# Redesigning a minibinder against a BclA C-terminal domain

The starting design is a 75-residue minibinder with three helices and one strand. Its target is a bacterial BclA C-terminal domain-containing protein.

Target sequence: MPPDGATTVAPGADVTFPQNGPNSGTDISRVEPGTFNLAQAGTYYVMFEVSVDEAGQLLLTLNGEDLPYTTVGRATGTSQIVGMALVTTAVENSTLTVRNPAGNPTSLTLTPLAGGTQPVSAHLVIMQIG

Starting binder: DEEAEAERLFAEMGRVARENRKRNGKPRITLFSDRPSHFGKTGAAMKKVIEALKSGDPKKLRKAMREFAAAIISQ

A model of the two together, with the target as the first chain:
Amino acid sequence: MPPDGATTVAPGADVTFPQNGPNSGTDISRVEPGTFNLAQAGTYYVMFEVSVDEAGQLLLTLNGEDLPYTTVGRATGTSQIVGMALVTTAVENSTLTVRNPAGNPTSLTLTPLAGGTQPVSAHLVIMQIG
Amino acid sequence: DEEAEAERLFAEMGRVARENRKRNGKPRITLFSDRPSHFGKTGAAMKKVIEALKSGDPKKLRKAMREFAAAIISQ
């Protein structure tokens, strides 16, 4: 079963997280299924987990620009790509995405694993800490 | 090594969280997901992170963040 977000994320495209979990406010919000607004300039802790079928990489973008230092990946398929980073924004209403880097050769297929009964295959946590 | 890396990350987050609490008293944190999931193991762990941030206690925050990372990875 594909998730509510995109089931395949092509190079250069962003992972989608269309559902909300626990929230502590409105200063961090989804403006498109794969794009998140950070209202205040500040420092944010960002963590993501995305289960995919393919070997590949994901990174964070800020205001449309890749943040290479945030790149993580797995050399083997059918696994979780987990990333964590501190991101500092200089301006109000910066936007953040989780992207399959445009230069990579492989689309990533989000998979909730067939045997599971709770098929959440992608999480994104954004926490302002300064 | 991994333990030293974790200690450095915790120290940075602890300092920034305490400073942020002094200035406005309300942590800003949000979880998003690809499917409706509202209170599973990951959601419960996130609530503990929120409470630890409100407390301003670096030991609580370190513990909550470690448990949250474990919950995410175990899926």

The binder's strand, residues 28 to 33, forms backbone hydrogen bonds with the target's Gln19 to Ser24 stretch and with its strand from Leu124 to Gln128. The helices rest against the target's Pro22, Tyr45, Met47, Val125 and Met127.

All structures and binding outcomes here are computed, not measured. Each round makes replacements in the baseline, the best binder so far.

## Round 1: N20I, S33D and P36E

The binder's Asn20 grazes the target's Ile129 and Gly130, while Ser33 pairs backbones with the target's Gln19 and Pro36 rests against it. Following these replacements, the target is predicted to be bound worse than by the baseline. No reliable pose emerges, so the cause is unclear.

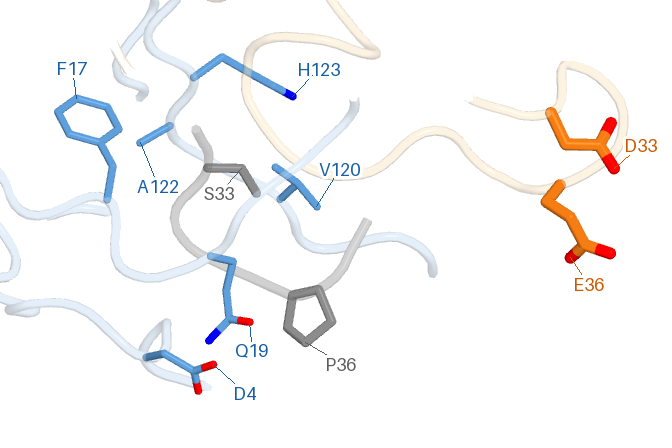
S33D and P36E, overlaid on the earlier pose near target Gln19 and His123, with old side chains gray, new ones orange and target residues blue. Only one of the repeated predictions is pictured each time, with dashes for its possible hydrogen bonds; the discussion ignores those that don't recur across predictions.

## Round 2: P27E, F68W and I72S

The binder's Pro27 hydrogen-bonds through its backbone to target Ser24, Phe68 touches target Val125, and Ile72 lies against target Met47, Glu49 and His123. With these replacements included, the binder is expected to underperform the baseline. Its placement is uncertain; lost nonpolar contact at 72 or crowding at 68 could contribute.

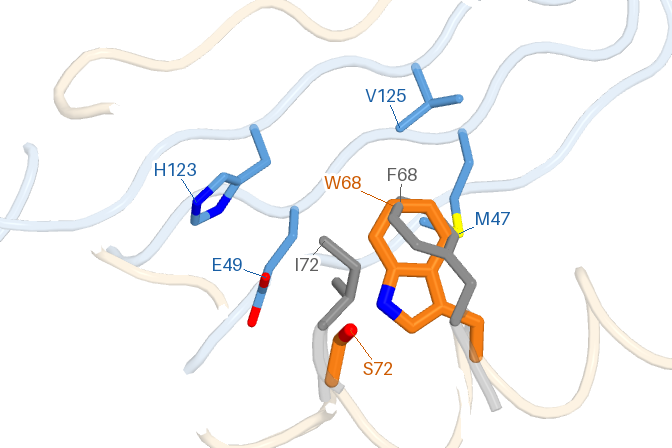
I72S and F68W with target Met47, Glu49, His123 and Val125.

## Round 3: P27I, R28K and S33A

Binder Pro27 bonds to target Ser24, Arg28 forms a salt bridge with target Asp27, and Ser33 pairs with target Gln19. In predicted binding, these replacements make the binder far superior to the baseline, and all are carried forward.

Ile27 now packs against target Met127. Lys28 keeps the salt bridge and adds a hydrogen bond to target Gln40, while Ala33 preserves the backbone pairing. The binder's first helix also gains contact with target Met84, Ala85 and Leu86. Added nonpolar packing may help, but no single replacement can be credited.

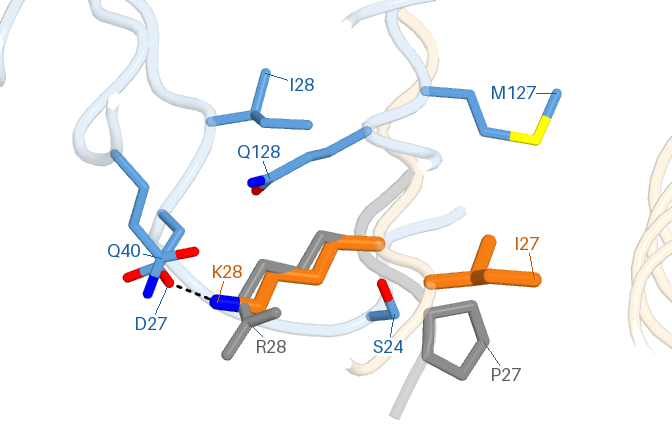
R28K and P27I with target Asp27, Gln40, Met127 and Gln128.

## Round 4: T30N

Binder Thr30 touches target Asn23 and Ile28 and pairs backbones with Ile126. After T30N, the target is predicted to be bound better, and this variant becomes the baseline. Asn30 keeps those contacts and hydrogen-bonds to the backbone of target Ser24, Gly25 and Ile28. Its amide, which both donates and accepts hydrogen bonds, probably suits this turn better than threonine's shorter side chain.

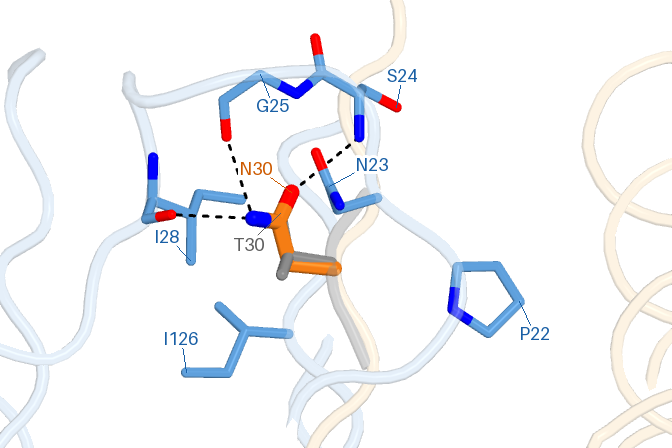
T30N with target Asn23, Ser24, Gly25 and Ile28.

## Round 5: K28Y, P36S and S37E

Binder Lys28 engages target Asp27 and Gln40, Pro36 rests on target Gln19, and Ser37 brushes target His123. With these replacements, the binder is expected to fall far short of the baseline. No dependable pose results. Tyrosine cannot form the salt bridge, though the loop changes may matter too.

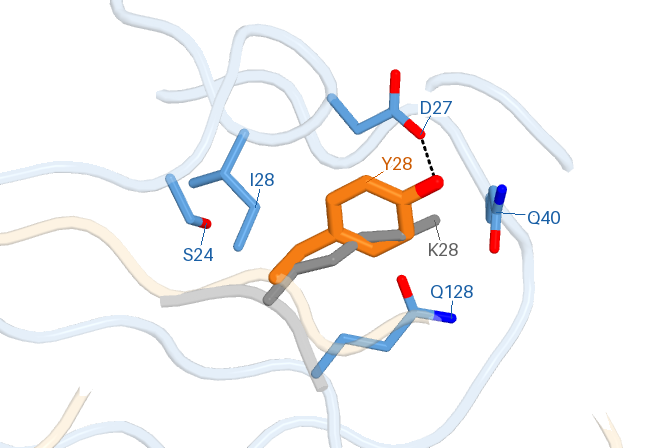
K28Y with target Asp27, Gln40 and Gln128.

## Round 6: H38Q

The binder's His38 sits in a loop without lasting target contact. In modelled binding, H38Q leaves the binder on par with the baseline and is not kept. Gln38 finds no steady partner either, which likely explains the tolerance.

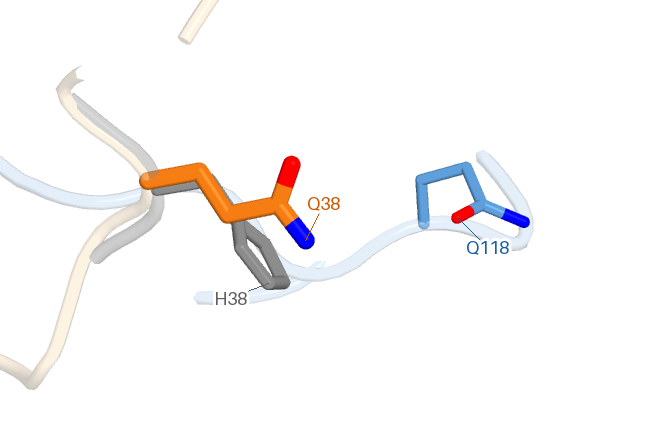
H38Q with target Gln118.

## Round 7: M65L

Met65, in the binder's third helix, packs against target Tyr45. Following M65L, predicted binding is worse than the baseline's. Leu65 still touches Tyr45, but binder Ala69 and Ile73 lose target Met47, and Ile27 loses target Ile129. Branched leucine may seat the helix less well than flexible methionine.

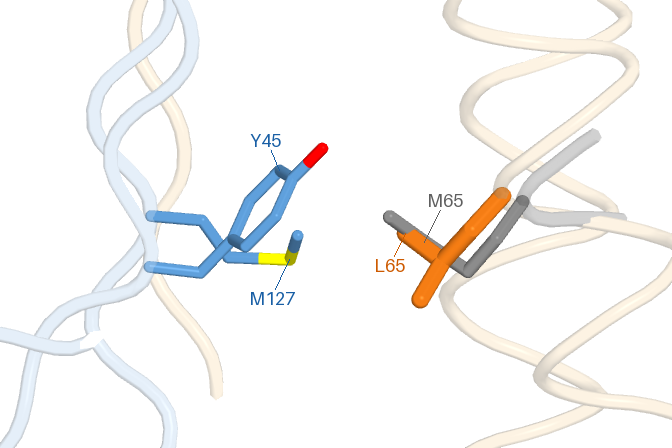
M65L with target Tyr45 and Met127.

## Round 8: I27T

Binder Ile27 lies against target Met127 and Ile129. As long as I27T is included, the binder is predicted to underperform the baseline by a wide margin. Thr27 leaves both partners and only skims target Ser24, and neighboring contacts loosen. Both side chains are branched, so isoleucine's greater size and nonpolar character are probably what this patch favors.

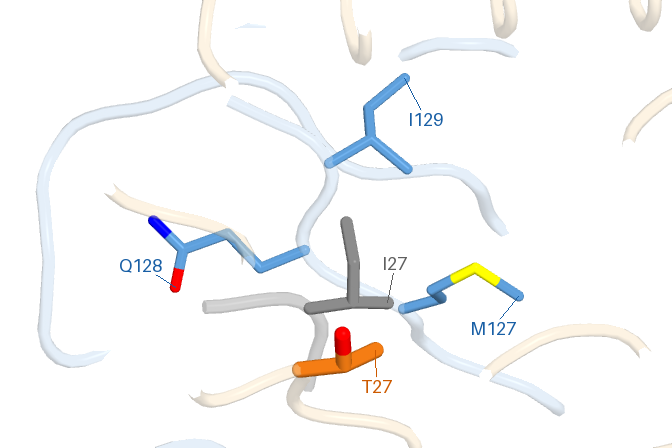
I27T with target Met127, Gln128 and Ile129.

## Round 9: L9F, L31D and L53A

Binder Leu9 covers target Tyr45 and Met84 to Leu86. Leu31 pairs with target Gly21 and Pro22 and touches Val125, while Leu53 is marginally near target Met127. In predicted binding, these replacements make the binder far inferior to the baseline. The complex cannot be modelled reliably. Aspartate's charge in nonpolar surroundings is one suspect.

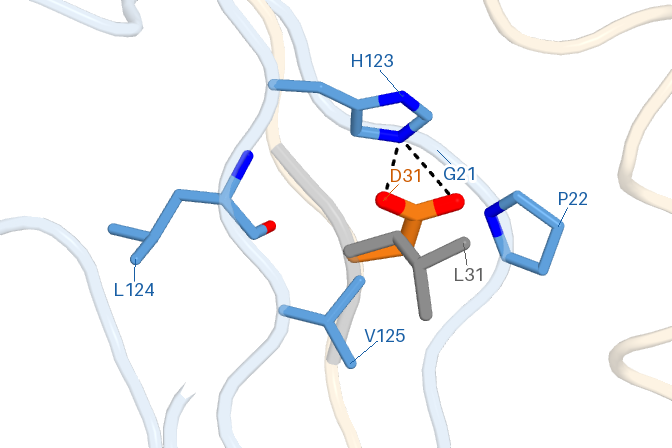
L31D with target Gly21, Pro22 and Val125.

## Round 10: E12F, P36V and V49F

The binder's Glu12, Pro36 and Val49 touch target Leu86, Gln19 and Met127, respectively. After these replacements, the target is expected to be bound far worse than by the baseline. The bulky rings might not fit, but without a trustworthy pose this remains a guess.

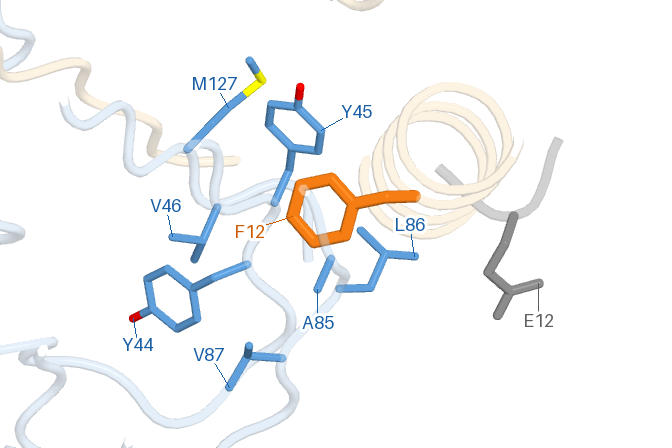
E12F, overlaid on the earlier pose, with target Tyr45, Ala85 and Leu86.

## Round 11: A17K

Ala17, in the binder's first helix, only grazes target Ile129. With A17K included, the binder is predicted to trail the baseline badly. Lys17 makes equally little contact, while elsewhere binder Asn30 loses its bond to target Ser24 and Leu31 shifts from target Val125 to His123. A larger residue may disturb the binder's seating, though its own contacts do not explain the drop.

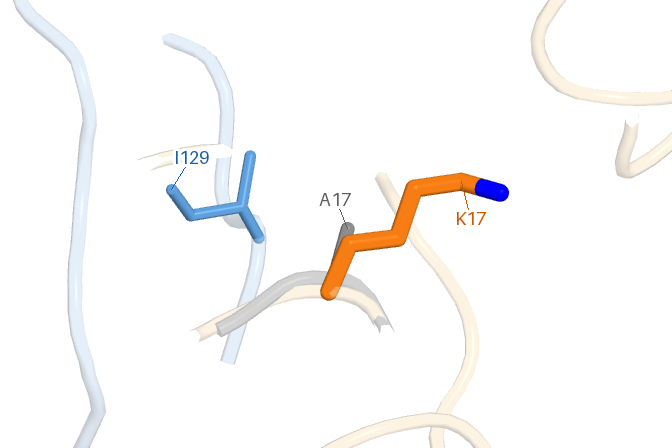
A17K with target Ile129.

## Round 12: F32L

Phe32, on the binder's strand, nestles among target Ile28, Phe36, Leu124 and Ile126. In computed binding, F32L makes the binder far inferior to the baseline. No convincing pose remains. Leucine is also nonpolar, but is probably too small to fill the space the ring occupies.

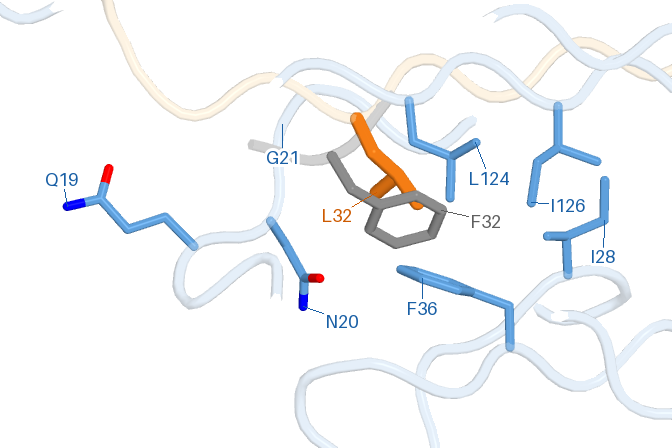
F32L with target Ile28, Phe36, Leu124 and Ile126.

## Round 13: G43E

Gly43, in the binder's second helix, has no consistent target contact. Following G43E, the target is predicted to be bound better, and the replacement joins the baseline. Glu43 packs against target Pro22 and forms no salt bridge with the target. The gain may come from that packing and from glutamate's greater tendency to form a helix.

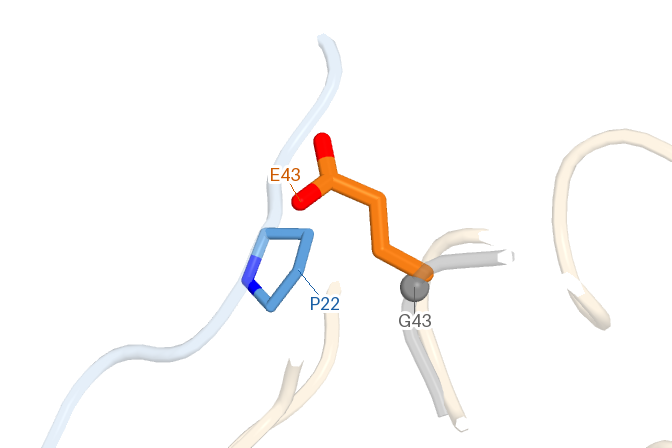
G43E with target Pro22.

## Round 14: F32L alongside Glu43

In this baseline, binder Phe32 touches target Ile28, Arg30, Phe36, Leu124 and Ile126. With F32L, the binder is expected to underperform the baseline. A pose survives this time, but Leu32 retains only Phe36 and Leu124, and binder Asn30 loses its bonds to target Ser24 and Gly25. An underfilled pocket plausibly loosens the neighboring strand contacts.

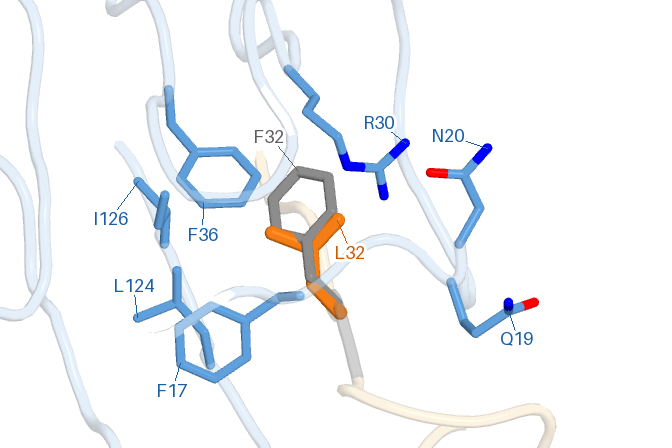
F32L with target Arg30, Phe36, Leu124 and Ile126.

## Round 15: A17V, L31M and F39E

Binder Ala17 brushes target Ile129, Leu31 touches target Gly21, Pro22 and Val125, and Phe39 covers target Gly21, Pro22 and His123. In predicted binding, these replacements leave the binder far inferior to the baseline.

Met31 keeps its backbone pairing and Val17 remains marginal, but Glu39 gives up most of the ring's contact. Binder Ile27 also loses target Met127 and Ile129. The missing ring may be responsible, as may added bulk at 17.

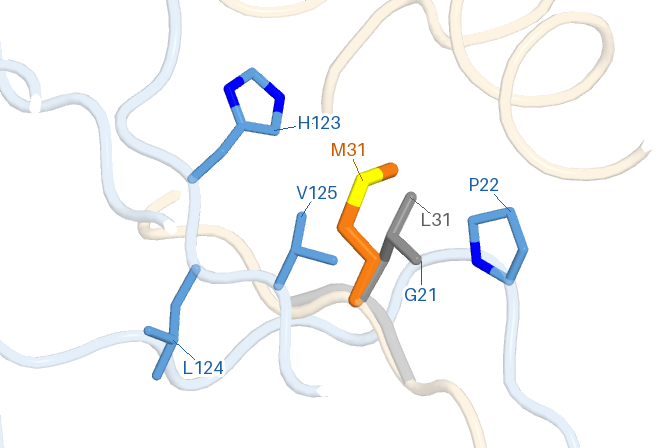
L31M with target Gly21, Pro22, His123 and Val125.

## Round 16: I72V

Binder Ile72 rests on target Met47, His123 and Val125. After I72V, the target is predicted to be bound about as well as by the baseline, which stays unchanged. Val72 keeps the same partners, so isoleucine's extra carbon seems dispensable.

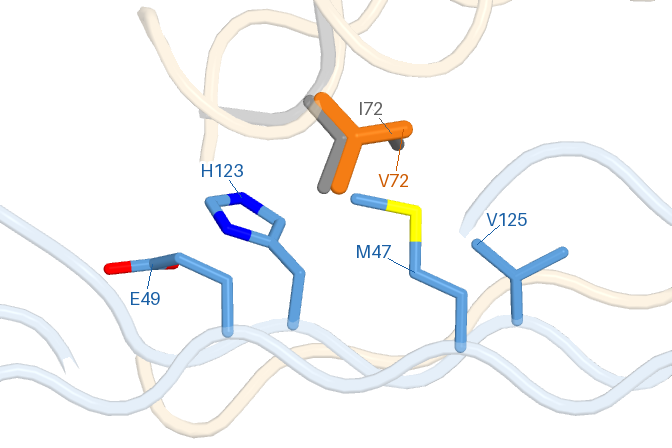
I72V with target Met47, His123 and Val125.

## Round 17: K28R

Binder Lys28 forms a salt bridge with target Asp27 and a hydrogen bond with Gln40. With K28R included, the binder is expected to track the baseline closely, and lysine stays. Arg28 preserves both interactions, suggesting that either positive residue serves. Binder Ile27 loses target Met127 and Ile129 without evident cost, a caution against reading too much into individual contacts.

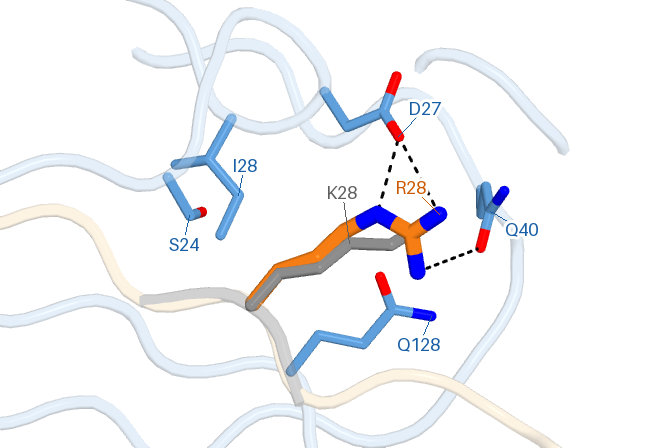
K28R with target Asp27, Gln40 and Gln128.

## Round 18: F10L

Phe10, in the binder's first helix, touches target Met84. In modelled binding, F10L puts the binder on par with the baseline and is not adopted. Leu10 has no steady target contact, so this ring's packing apparently contributes little.

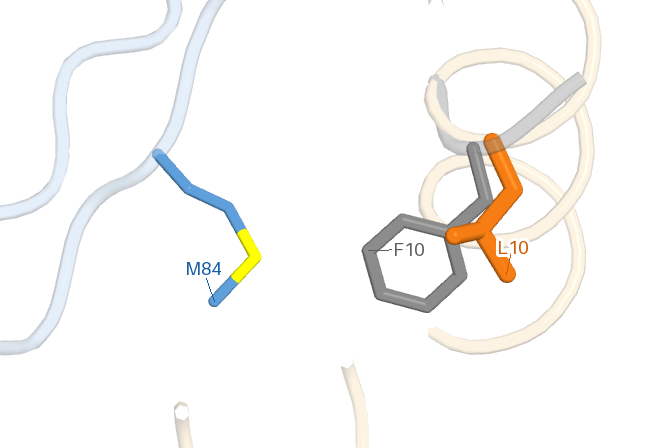
F10L with target Met84.

## Round 19: N20G, S37Y and I72V

Binder Asn20 now packs against target Ile129 and Gly130, Ser37 hydrogen-bonds to target His123, and Ile72 touches target Met47, His123 and Val125. Following these replacements, predicted binding is far worse than the baseline's.

Gly20 nearly loses contact. Tyr37 keeps the hydrogen bond and reaches target Val120, but binder Phe39 loses target His123. Val72 retains its partners and was neutral alone, so suspicion falls on helix-weakening glycine or bulky tyrosine.

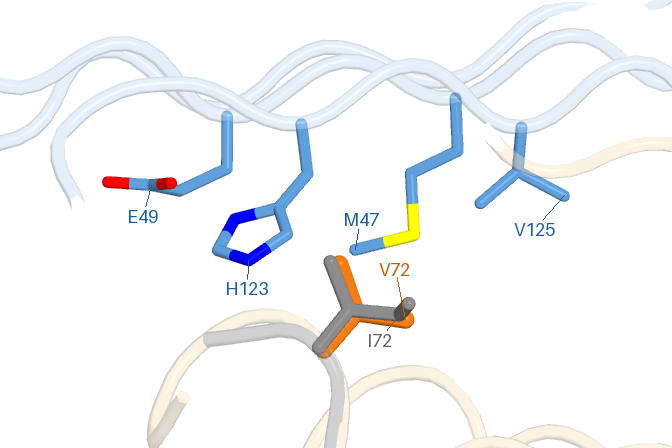
I72V with target Met47, Glu49, His123 and Val125.

## The final design

The best design comes from round 13 and carries P27I, R28K, T30N, S33A and G43E. It has a confidently modelled interface and is predicted to bind far better than the start.

Final binder: DEEAEAERLFAEMGRVARENRKRNGKIKINLFADRPSHFGKTEAAMKKVIEALKSGDPKKLRKAMREFAAAIISQ

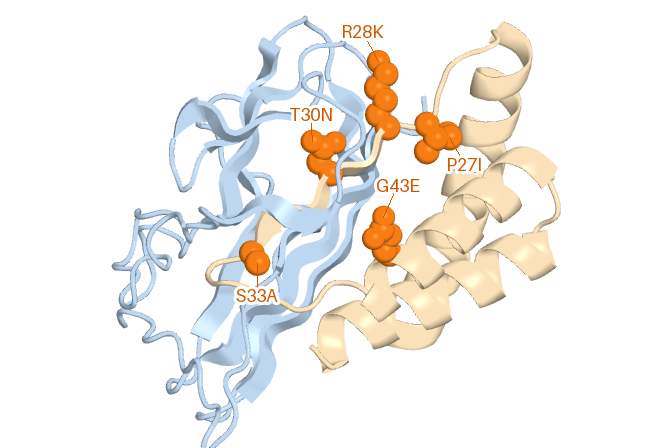
The whole final complex, with the target pale blue, the binder pale orange and side chains that differ from the start as orange spheres.

## What this target wants from a binder

The predictions favor a binder strand that pairs with the target's backbone on both sides. They favor phenylalanine at binder position 32 in the nonpolar pocket by target Phe36 and Leu124, asparagine at 30 for the backbone around target Ser24, and isoleucine at 27 beside target Met127. Lysine or arginine at 28 complements target Asp27.

On the binder's helices, the models prefer methionine at 65 against target Tyr45, glutamate over glycine at 43 beside target Pro22, and a small residue at 17. Position 72 accepts isoleucine or valine, while 10 and 38 tolerate the replacements tried.

The predictions argue against leucine at binder position 32 or 65, threonine at 27 and lysine at 17. Leu9, Leu31 and Phe39 also carry nonpolar contacts that seem worth preserving, though they were changed only in combinations, so their individual importance is less certain.